Mutating a nanobody against a VapB-like antitoxin

The target is a VapB-like antitoxin from Sulfolobaceae.

Target sequence: MKLAINYIVKGTSYRLVINAEKLKVYEELDNVLKEICEKFNGEVEEYSVSKIVEELPLGKIIMPIATNVTLHSSDIKFSDDDNLNFIIKTLLGTTIGLVAGHLIDSFISREEKVIDIKNPCERKEPSIFQAITEWKEQ

Starting nanobody, numbered sequentially along the chain: ELQLVESGGGLVQAGGSLTVSCAASGFTFSDSIMGWSRQAPGKERELVAYISISGTGRYEDTVKGRFTISRDNAKNTLYLQMNSLKPEDTAMYYCARLDTDNLRLAYWGQGTQVTVSG

Structure prediction before any mutation:
């Protein structure tokens, strides 16, 4: 599972993205917190964890097709050679489409905060333990 | 049908020891992160300890060194060994399963009462 870890040290925000194994996620988050507390000599104001909700990369799939259709339907010429013009339009259409598709997919991605701890290094052994609460069904 | 059934609670003098047990059924126990929570009178329920699928235990600071969480995957049973008990350990103790998708306590039993006097 993909997680965003955000923490604050002396008013400065930091962000770390990890790919955690579900069955080890509690241990991995504890280890990251302990490392952060050690690195900043316990001067951590906040530690929060969010799930990154990934959806199908529809932008990266659709946009290369759309830009290729647009370029190949246009009167734009990159060369007098019809074969070379076709190759150039295909390369540009695919490249522009992949970049545009990636940007669209990045914009629609979501984060859901699951853990938030104030002053997480004040405990004898820093841990996400204190942020683990009951699951309430909706 | 998912069930968590706690047992082994009772009255114990301060400084004494007690083991509580949790019998689990209706899910794959060996693939579950399990824990113990407690609720003292007039207080919110708090996580006391949890145990990974590999058997590594983690503990609340106030019980670390006194309590030991363990599991027997062959018997689908979770244990909490409590030593050097204090009156502040008096609570209803609940067996719980931890959710890995939302990082929260999920599913708990009816609880077993532990009372520490003196």
């Amino acid at each position: 599972m993909k997680l965003a870890i955000n923490y604050i040290v002396k008013g400065t925000s930091y962000r770390l993205v990890i790919n955690a194994e579900k069955l080890k996620v509690y241990e991995e988050l504890d280890n990251v917190l302990k490392e952060i507390c050690e690195k900043f000599n316990g001067e951590v104001e906040e530690y929060s964890v969010s799930k990154i909700v990934e959806e199908l990369p529809l932008g990266k799939i659709i946009m290369p097709i759309a830009t290729n259709v647009t370029l190949h339907s246009s009167d734009i010429k990159f060369s007098d050679d019809d074969n070379l013009n076709f190759i150039i339009k295909t390369l540009l259409g695919t490249t522009i489409g992949l970049v545009a598709g990636h940007l669209i997919d990045s914009f629609i991605s979501r984060e859901e905060k699951v853990i938030d701890i104030k002053n997480p290094c004040e405990r004898k052994e820093p841990s996400i333990f204190q942020a683990i609460t009951e699951w309430k069904e909706q | 049908e998912l069930q968590l059934v706690e047992s082994g609670g009772g009255l114990v003098q301060a400084g004494g020891s007690l083991t509580v047990s949790c019998a689990a059924s209706g899910f794959t126990f060996s693939d579950s992160i399990m824990g113990w929570s407690r609720q003292a009178p007039g207080k919110e329920r708090e996580l006391v300890a949890y145990i990974s699928i590999s058997g590594t235990g983690r503990y609340e600071d106030t019980v670390k060194g006194r309590f030991t969480i363990s599991r027997d995957n062959a018997k689908n049973t979770l244990y909490l060994q409590m030593n050097s008990l204090k009156p502040e350990d008096t609570a209803m103790y609940y067996c719980a399963r931890l959710d890995t998708d939302n990082l929260r306590l999920a599913y708990w039993g009816q609880g077993t009462q532990v009372t520490v006097s003196g």

All structures here are computational predictions, and each outcome comes from scoring the modelled interface rather than from an experiment.

The first variant, D101W+L105K, is predicted to bind worse than the starting design. In the binder's CDR3 loop, Trp101 still touches target Lys22 but loses the aspartate's salt bridge to it, along with a backbone hydrogen bond to target Lys51. Binder Lys105 gives up the leucine's backbone bonds with target Thr133 and Trp135 and puts a positive charge near target Lys136. Either mutation could be responsible.

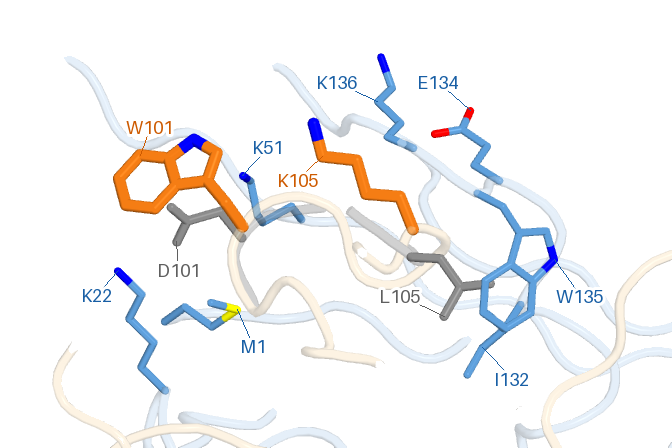
D101W+L105K near target Lys22, Lys51 and Lys136, with old side chains in gray, new ones in orange and target residues in blue. Throughout, dashed lines are the polar contacts of just the one model drawn; some don't hold up in repeat predictions, and the text doesn't count them.

R58M+L103F is superior by the score and becomes the running best. In CDR2, Arg58 forms a salt bridge with target Asp30 but sits near the like charge of Lys34, whereas neutral Met58 lies against target Glu125, Ser127 and Phe129. In CDR3, Phe103 keeps the leucine's contacts with target Val25, Tyr26, Val114 and Ile115 and also reaches Leu29 and Ile128. The ring plausibly fills this hydrophobic pocket more fully, though the gain belongs to the pair.

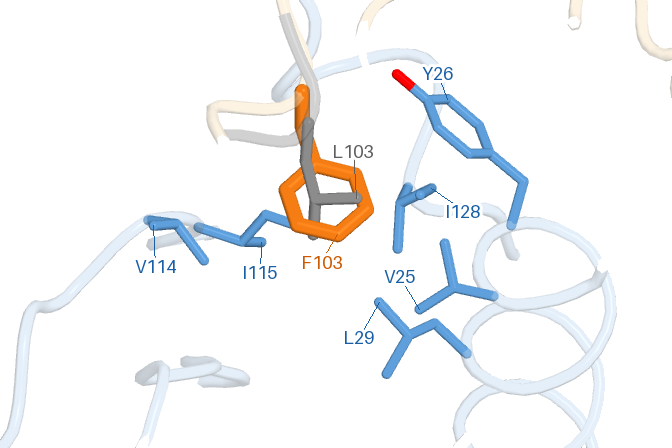
L103F among target Val25, Tyr26, Leu29, Val114, Ile115 and Ile128.

With I53F+T100L, predicted binding is far worse. Phe53 in CDR2 keeps target Leu23 and adds Lys24, while Leu100 in CDR3 keeps target Lys22 and trades Val25 for Tyr26. Elsewhere, binder Met58 loses target Phe129. The larger side chains may fit awkwardly, but these modest changes do not readily explain so large a drop.

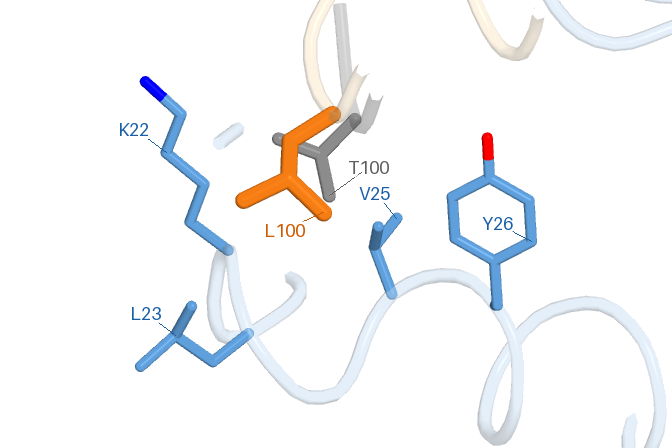
T100L beside target Lys22, Val25 and Tyr26.

R104F on its own is inferior by the score. The CDR3 arginine rests against target Trp135, while phenylalanine contacts Lys136 instead, and neighbouring binder Leu105 loses its backbone hydrogen bond with Trp135. The ring seems to disturb the way this loop runs alongside the target chain.

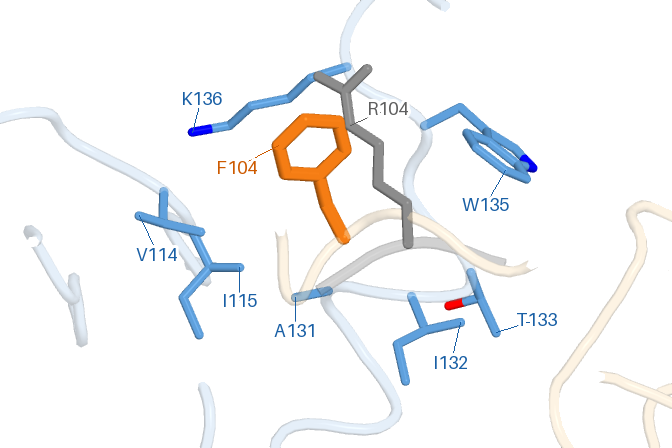
R104F with target Thr133, Trp135 and Lys136.

The variant S54Y+F103L is predicted to bind worse. Ser54 in CDR2 hydrogen bonds to target Glu27, but tyrosine finds no consistent partner. Returning binder position 103 to leucine gives up target Leu29, Ile115 and Ile128, and the hydrogen bond from binder Tyr50 to target Asp30 also disappears. This fits a preference for phenylalanine in the pocket, although the lost polar contacts may matter too.

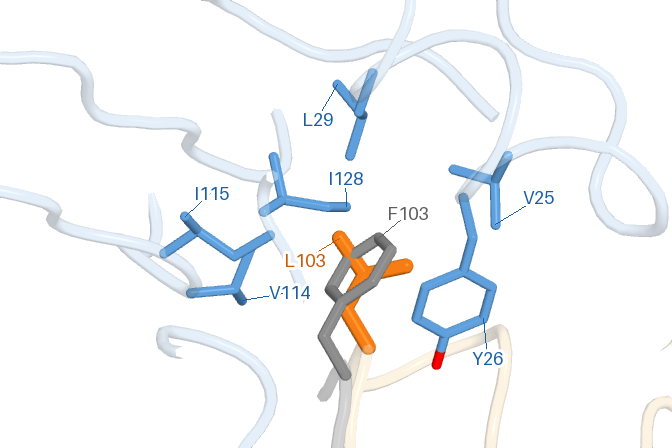
F103L amid target Val25, Tyr26, Leu29, Val114, Ile115 and Ile128.

M58D comes out about level by the score, so Met58 stays. The CDR2 aspartate keeps contact with target Phe129 and gains a salt bridge with Arg123 and a hydrogen bond to Ser127. It also sits near the negative charge of target Asp30, while binder Lys64 comes near the positive target Arg123 and binder Leu105 loses target Ile132. In this patch of mixed charges, gains and costs appear to cancel.

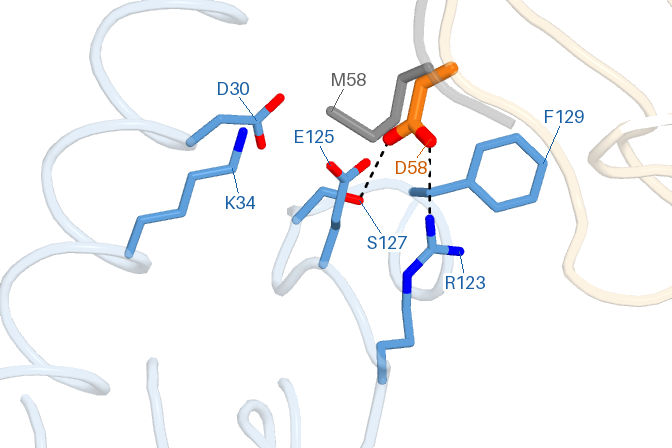
M58D with target Asp30, Arg123, Ser127 and Phe129.

L105A is predicted to bind better and joins R58M+L103F in the running best. Shortening this CDR3 side chain removes its contact with target Ile132, and binder Trp108 loses target Trp135, yet the backbone hydrogen bonds from position 105 to target Thr133 and Trp135 remain. No new contact explains the gain. Perhaps the backbone does the useful work here and settles more easily with a small side chain.

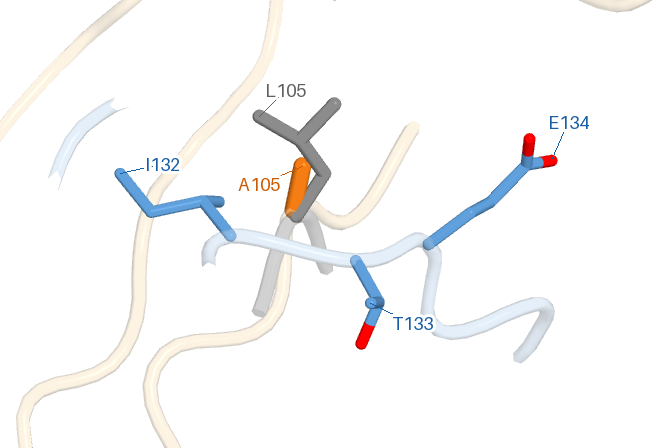
L105A next to target Ile132, Thr133 and Glu134.

By the score, Y59M+L98Y is far inferior. Tyr59 in CDR2 only grazes target Arg123 and Phe129, and methionine makes no lasting contact. In CDR3, Tyr98 keeps target Ile132 but exchanges Tyr26 for Phe129, while binder Ala105 loses its backbone bond with target Trp135. The bulkier residue at 98 may displace the loop, though a cost at 59 cannot be excluded.

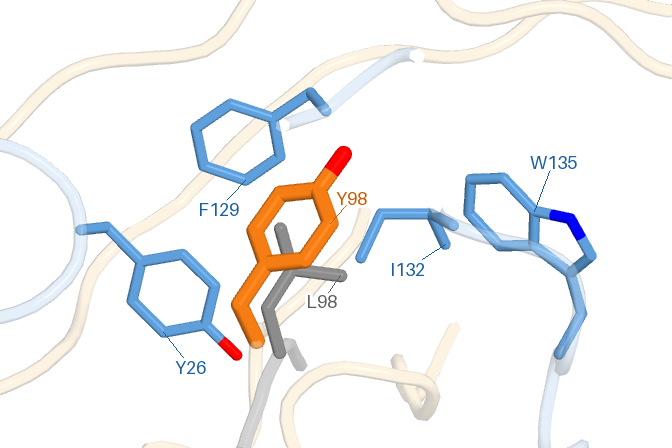
L98Y among target Tyr26, Phe129, Ile132 and Trp135.

Combining I33L+F103V gives a variant predicted to bind far worse. Position 33 in CDR1 touches target Tyr26 with either side chain, but the short Val103 in CDR3 no longer reaches target Leu29 or Ile128. Binder Tyr50 loses target Asp30 and Ile132, and binder Asp31 loses target Leu23. New contacts from framework Ser37, Arg45 and Leu47 to target Trp135 do not compensate. An underfilled pocket is a likely contributor.

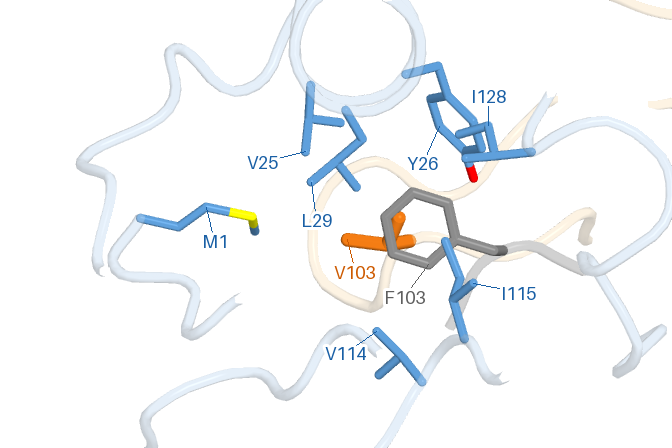
F103V with target Val25, Tyr26, Leu29, Val114, Ile115 and Ile128.

Y50D+F103R is far inferior to the running best by the score. The variant cannot be placed reliably on the target, so its contacts are unknown. It removes the Phe103 ring from CDR3 and the Tyr50 ring from CDR2, where the tyrosine lies against target Tyr26, Phe129 and Ile132 and hydrogen bonds to Asp30. Burying charges on such hydrophobic surfaces is generally costly, because they must shed their surrounding water.

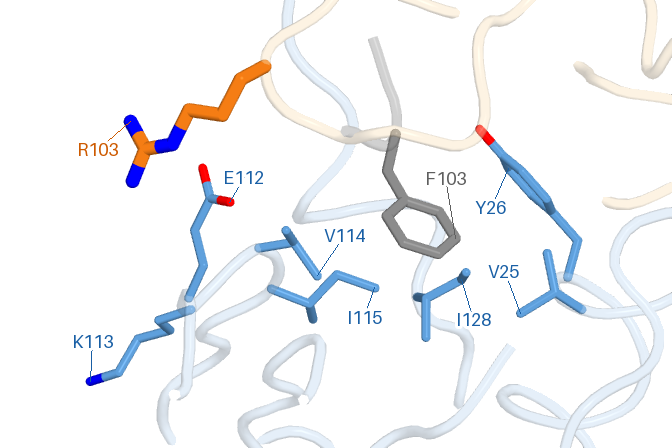
F103R laid onto the earlier design's pose, near target Val25, Tyr26, Val114 and Ile115.

For Y50T+A105G, the prediction is far worse binding. Of the tyrosine's partners, binder Thr50 retains only target Phe129. Binder Gly105 loses the backbone bonds to target Thr133 and Trp135 and merely brushes Ile132 and Glu134. The whole nanobody shifts, and its Ser52 and Ser54 let go of target Glu27. Threonine may be too small to replace the ring, and glycine may leave CDR3 too flexible.

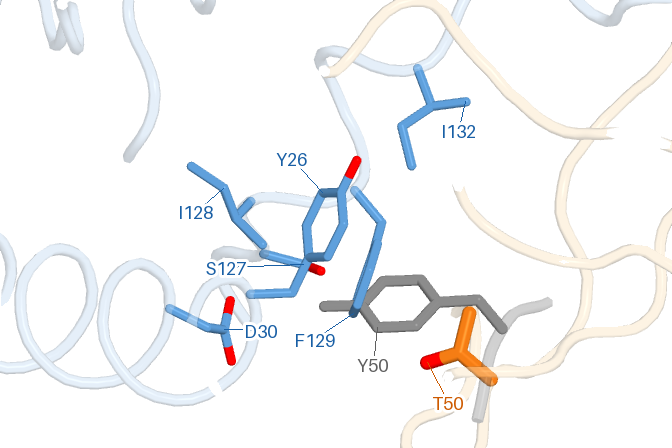
Y50T beside target Tyr26, Asp30, Phe129 and Ile132.

The score rates F103S+R104Q far inferior. In the running best, these CDR3 neighbours have different jobs, with Phe103 filling the hydrophobic pocket and Arg104 lying along target Thr133 and Trp135. The variant yields no dependable model of the complex. A small polar serine in the pocket is the natural suspect, given the other replacements at 103, but this pair does not separate the effects.

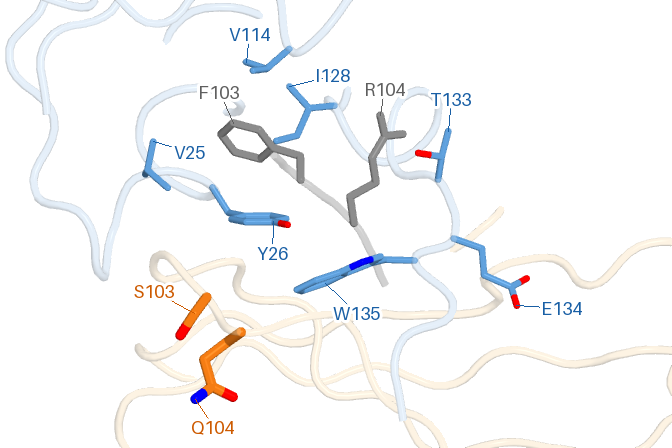
F103S+R104Q laid onto the earlier design's pose, with target Tyr26, Val114, Thr133 and Trp135.

Y50L alone is predicted to bind worse. The CDR2 leucine keeps target Tyr26 and Phe129, but loses Ile132 and has no hydroxyl to offer Asp30. Binder Met58 picks up target Tyr26, Glu27 and Asp30, while binder Ser52 and Ser54 lose target Glu27 and binder Asp31 loses target Leu23. Hydrophobic character alone is apparently not enough to stand in for this tyrosine.

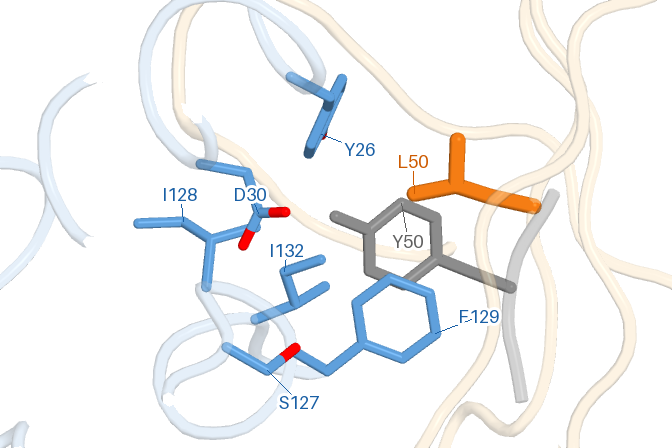
Y50L near target Tyr26, Asp30, Phe129 and Ile132.

I33R+R104N proves far inferior by the score. Before the change, Ile33 in CDR1 contacts target Tyr26, and Arg104 in CDR3 contacts target Thr133 and Trp135. Afterwards, the binder's placement is too uncertain to read. A long charged residue may be a poor substitute for the compact isoleucine, and asparagine may be too short to follow the arginine's path.

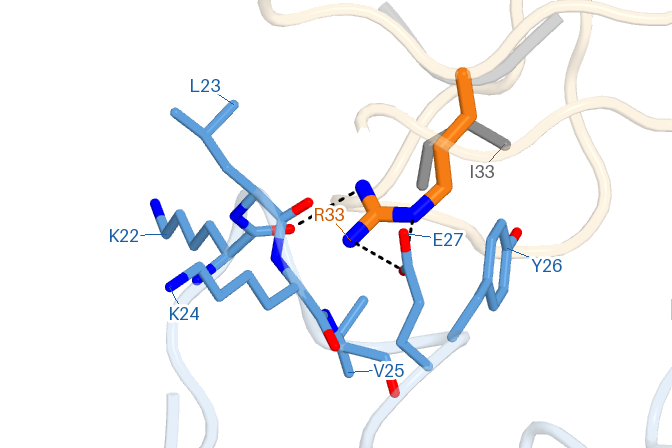
I33R with target Leu23, Tyr26 and Glu27.

S52G+I53S leaves predicted binding about the same and is not carried forward. In CDR2, Gly52 drops the serine's contact with target Glu27, and Ser53 only skims target Leu23, where isoleucine rests against it. Binder Phe103 also loses target Ile128. That all this costs so little suggests the side chains at 52 and 53 carry little of the interface.

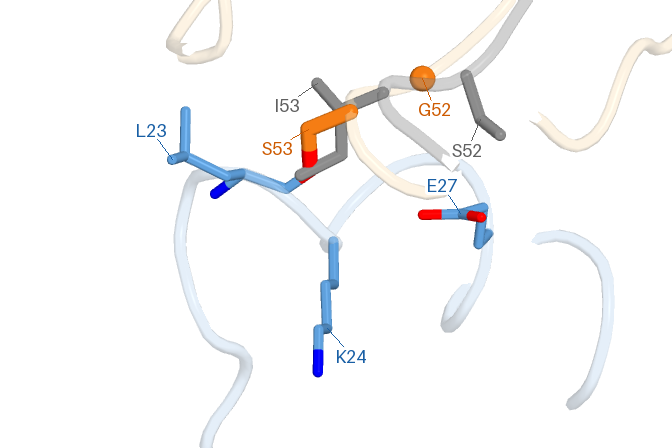
S52G+I53S beside target Leu23, Lys24 and Glu27.

With Y50W, the nanobody is predicted to bind far worse. The CDR2 tryptophan keeps target Tyr26 and Phe129 and adds Glu27, but loses Ile132 and the hydrogen bond to Asp30. Binder Asp31, Ser54 and Met58 also lose target Leu23, Glu27 and Glu125, respectively. Together with the leucine result, this suggests that the site favors tyrosine's particular size and hydroxyl, and that a larger ring unsettles its neighbours.

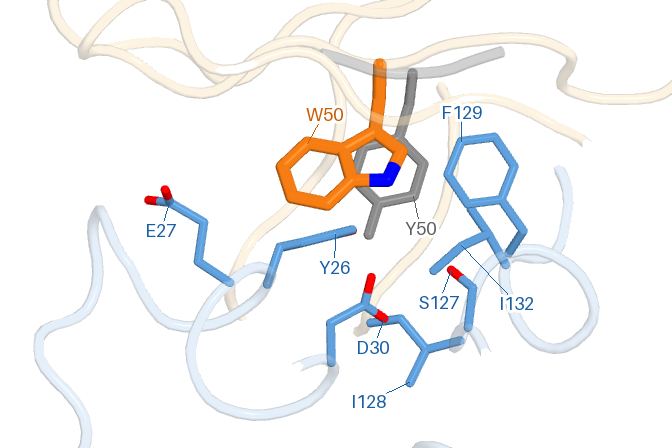
Y50W among target Tyr26, Glu27, Asp30, Phe129 and Ile132.

D31E is essentially tied with the running best by the score and is not kept. Both acidic residues at this CDR1 position touch target Leu23, while binder Asp61 loses some packing against target Arg123. Lengthening the side chain without changing its charge seems to offer the target's leucine nothing new.

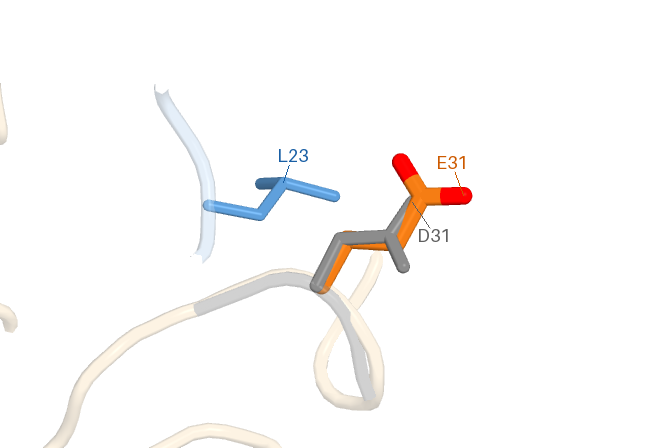
D31E next to target Leu23.

D31T+R104Q is superior by the score, and both mutations are kept. Thr31 in CDR1 touches target Leu23 as the aspartate does, and Gln104 in CDR3 keeps the arginine's contacts with target Thr133 and Trp135, so the contacts do not explain the gain. Each mutation removes a charge beside a largely nonpolar target residue, which might help, but neither is tested alone. Glutamine's presence here does point to Ser103 as the main problem in F103S+R104Q.

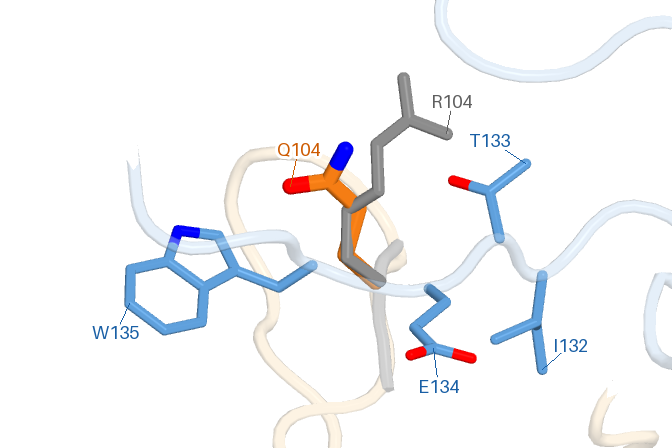
R104Q alongside target Ile132, Thr133, Glu134 and Trp135.

The best design overall is D31T+R58M+L103F+R104Q+L105A, which is predicted to bind far better than the starting nanobody.

Final sequence: ELQLVESGGGLVQAGGSLTVSCAASGFTFSTSIMGWSRQAPGKERELVAYISISGTGMYEDTVKGRFTISRDNAKNTLYLQMNSLKPEDTAMYYCARLDTDNFQAAYWGQGTQVTVSG

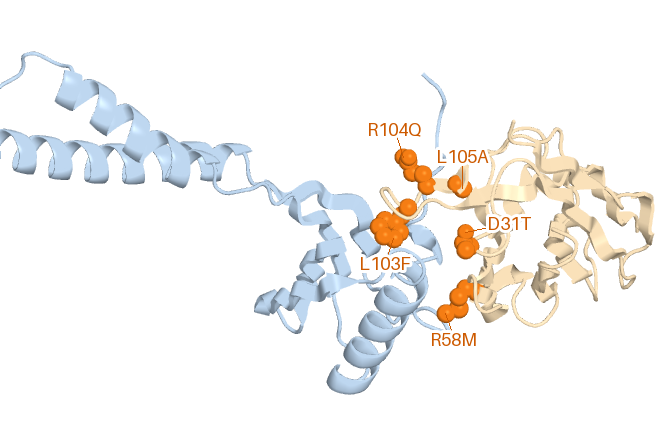
The whole final complex, with the target in pale blue, the binder in pale orange and side chains that differ from the start as orange spheres.

Against this target, the predictions favor a binder anchored by aromatic residues at 50 and 103. Binder Tyr50 has the most direct support, since leucine and tryptophan are each inferior as single mutations. Its ring meets target Tyr26, Phe129 and Ile132, and it hydrogen bonds to Asp30. Binder Phe103 fills the pocket lined by target Val25, Tyr26, Leu29, Val114, Ile115 and Ile128. Every variant that replaces it is inferior, although each carries another mutation as well.

The predictions also favor keeping the CDR3 backbone paired with target Thr133 and Trp135. Alanine suits binder position 105 better than leucine, and position 104 accommodates a long polar residue such as glutamine or arginine. The best design retains the aliphatic Ile33 and Leu98 against target Tyr26, along with salt bridges from binder Arg45, Asp61, Lys64 and Asp101 to target Glu134, Arg123, Glu125 and Lys22, respectively, though none of these is tested in isolation. Binder positions 31, 52, 53 and 58 appear more forgiving.

The changes to avoid, according to these predictions, are replacing binder Tyr50, putting a smaller or charged residue at 103, and placing phenylalanine at 104. Paired mutations also cast doubt on glycine or lysine at 105, arginine at 33, and extra bulk at 98 or 100. What the predictions seem to reward is a close hydrophobic fit that leaves the backbone hydrogen bonds intact, even when that means a smaller side chain.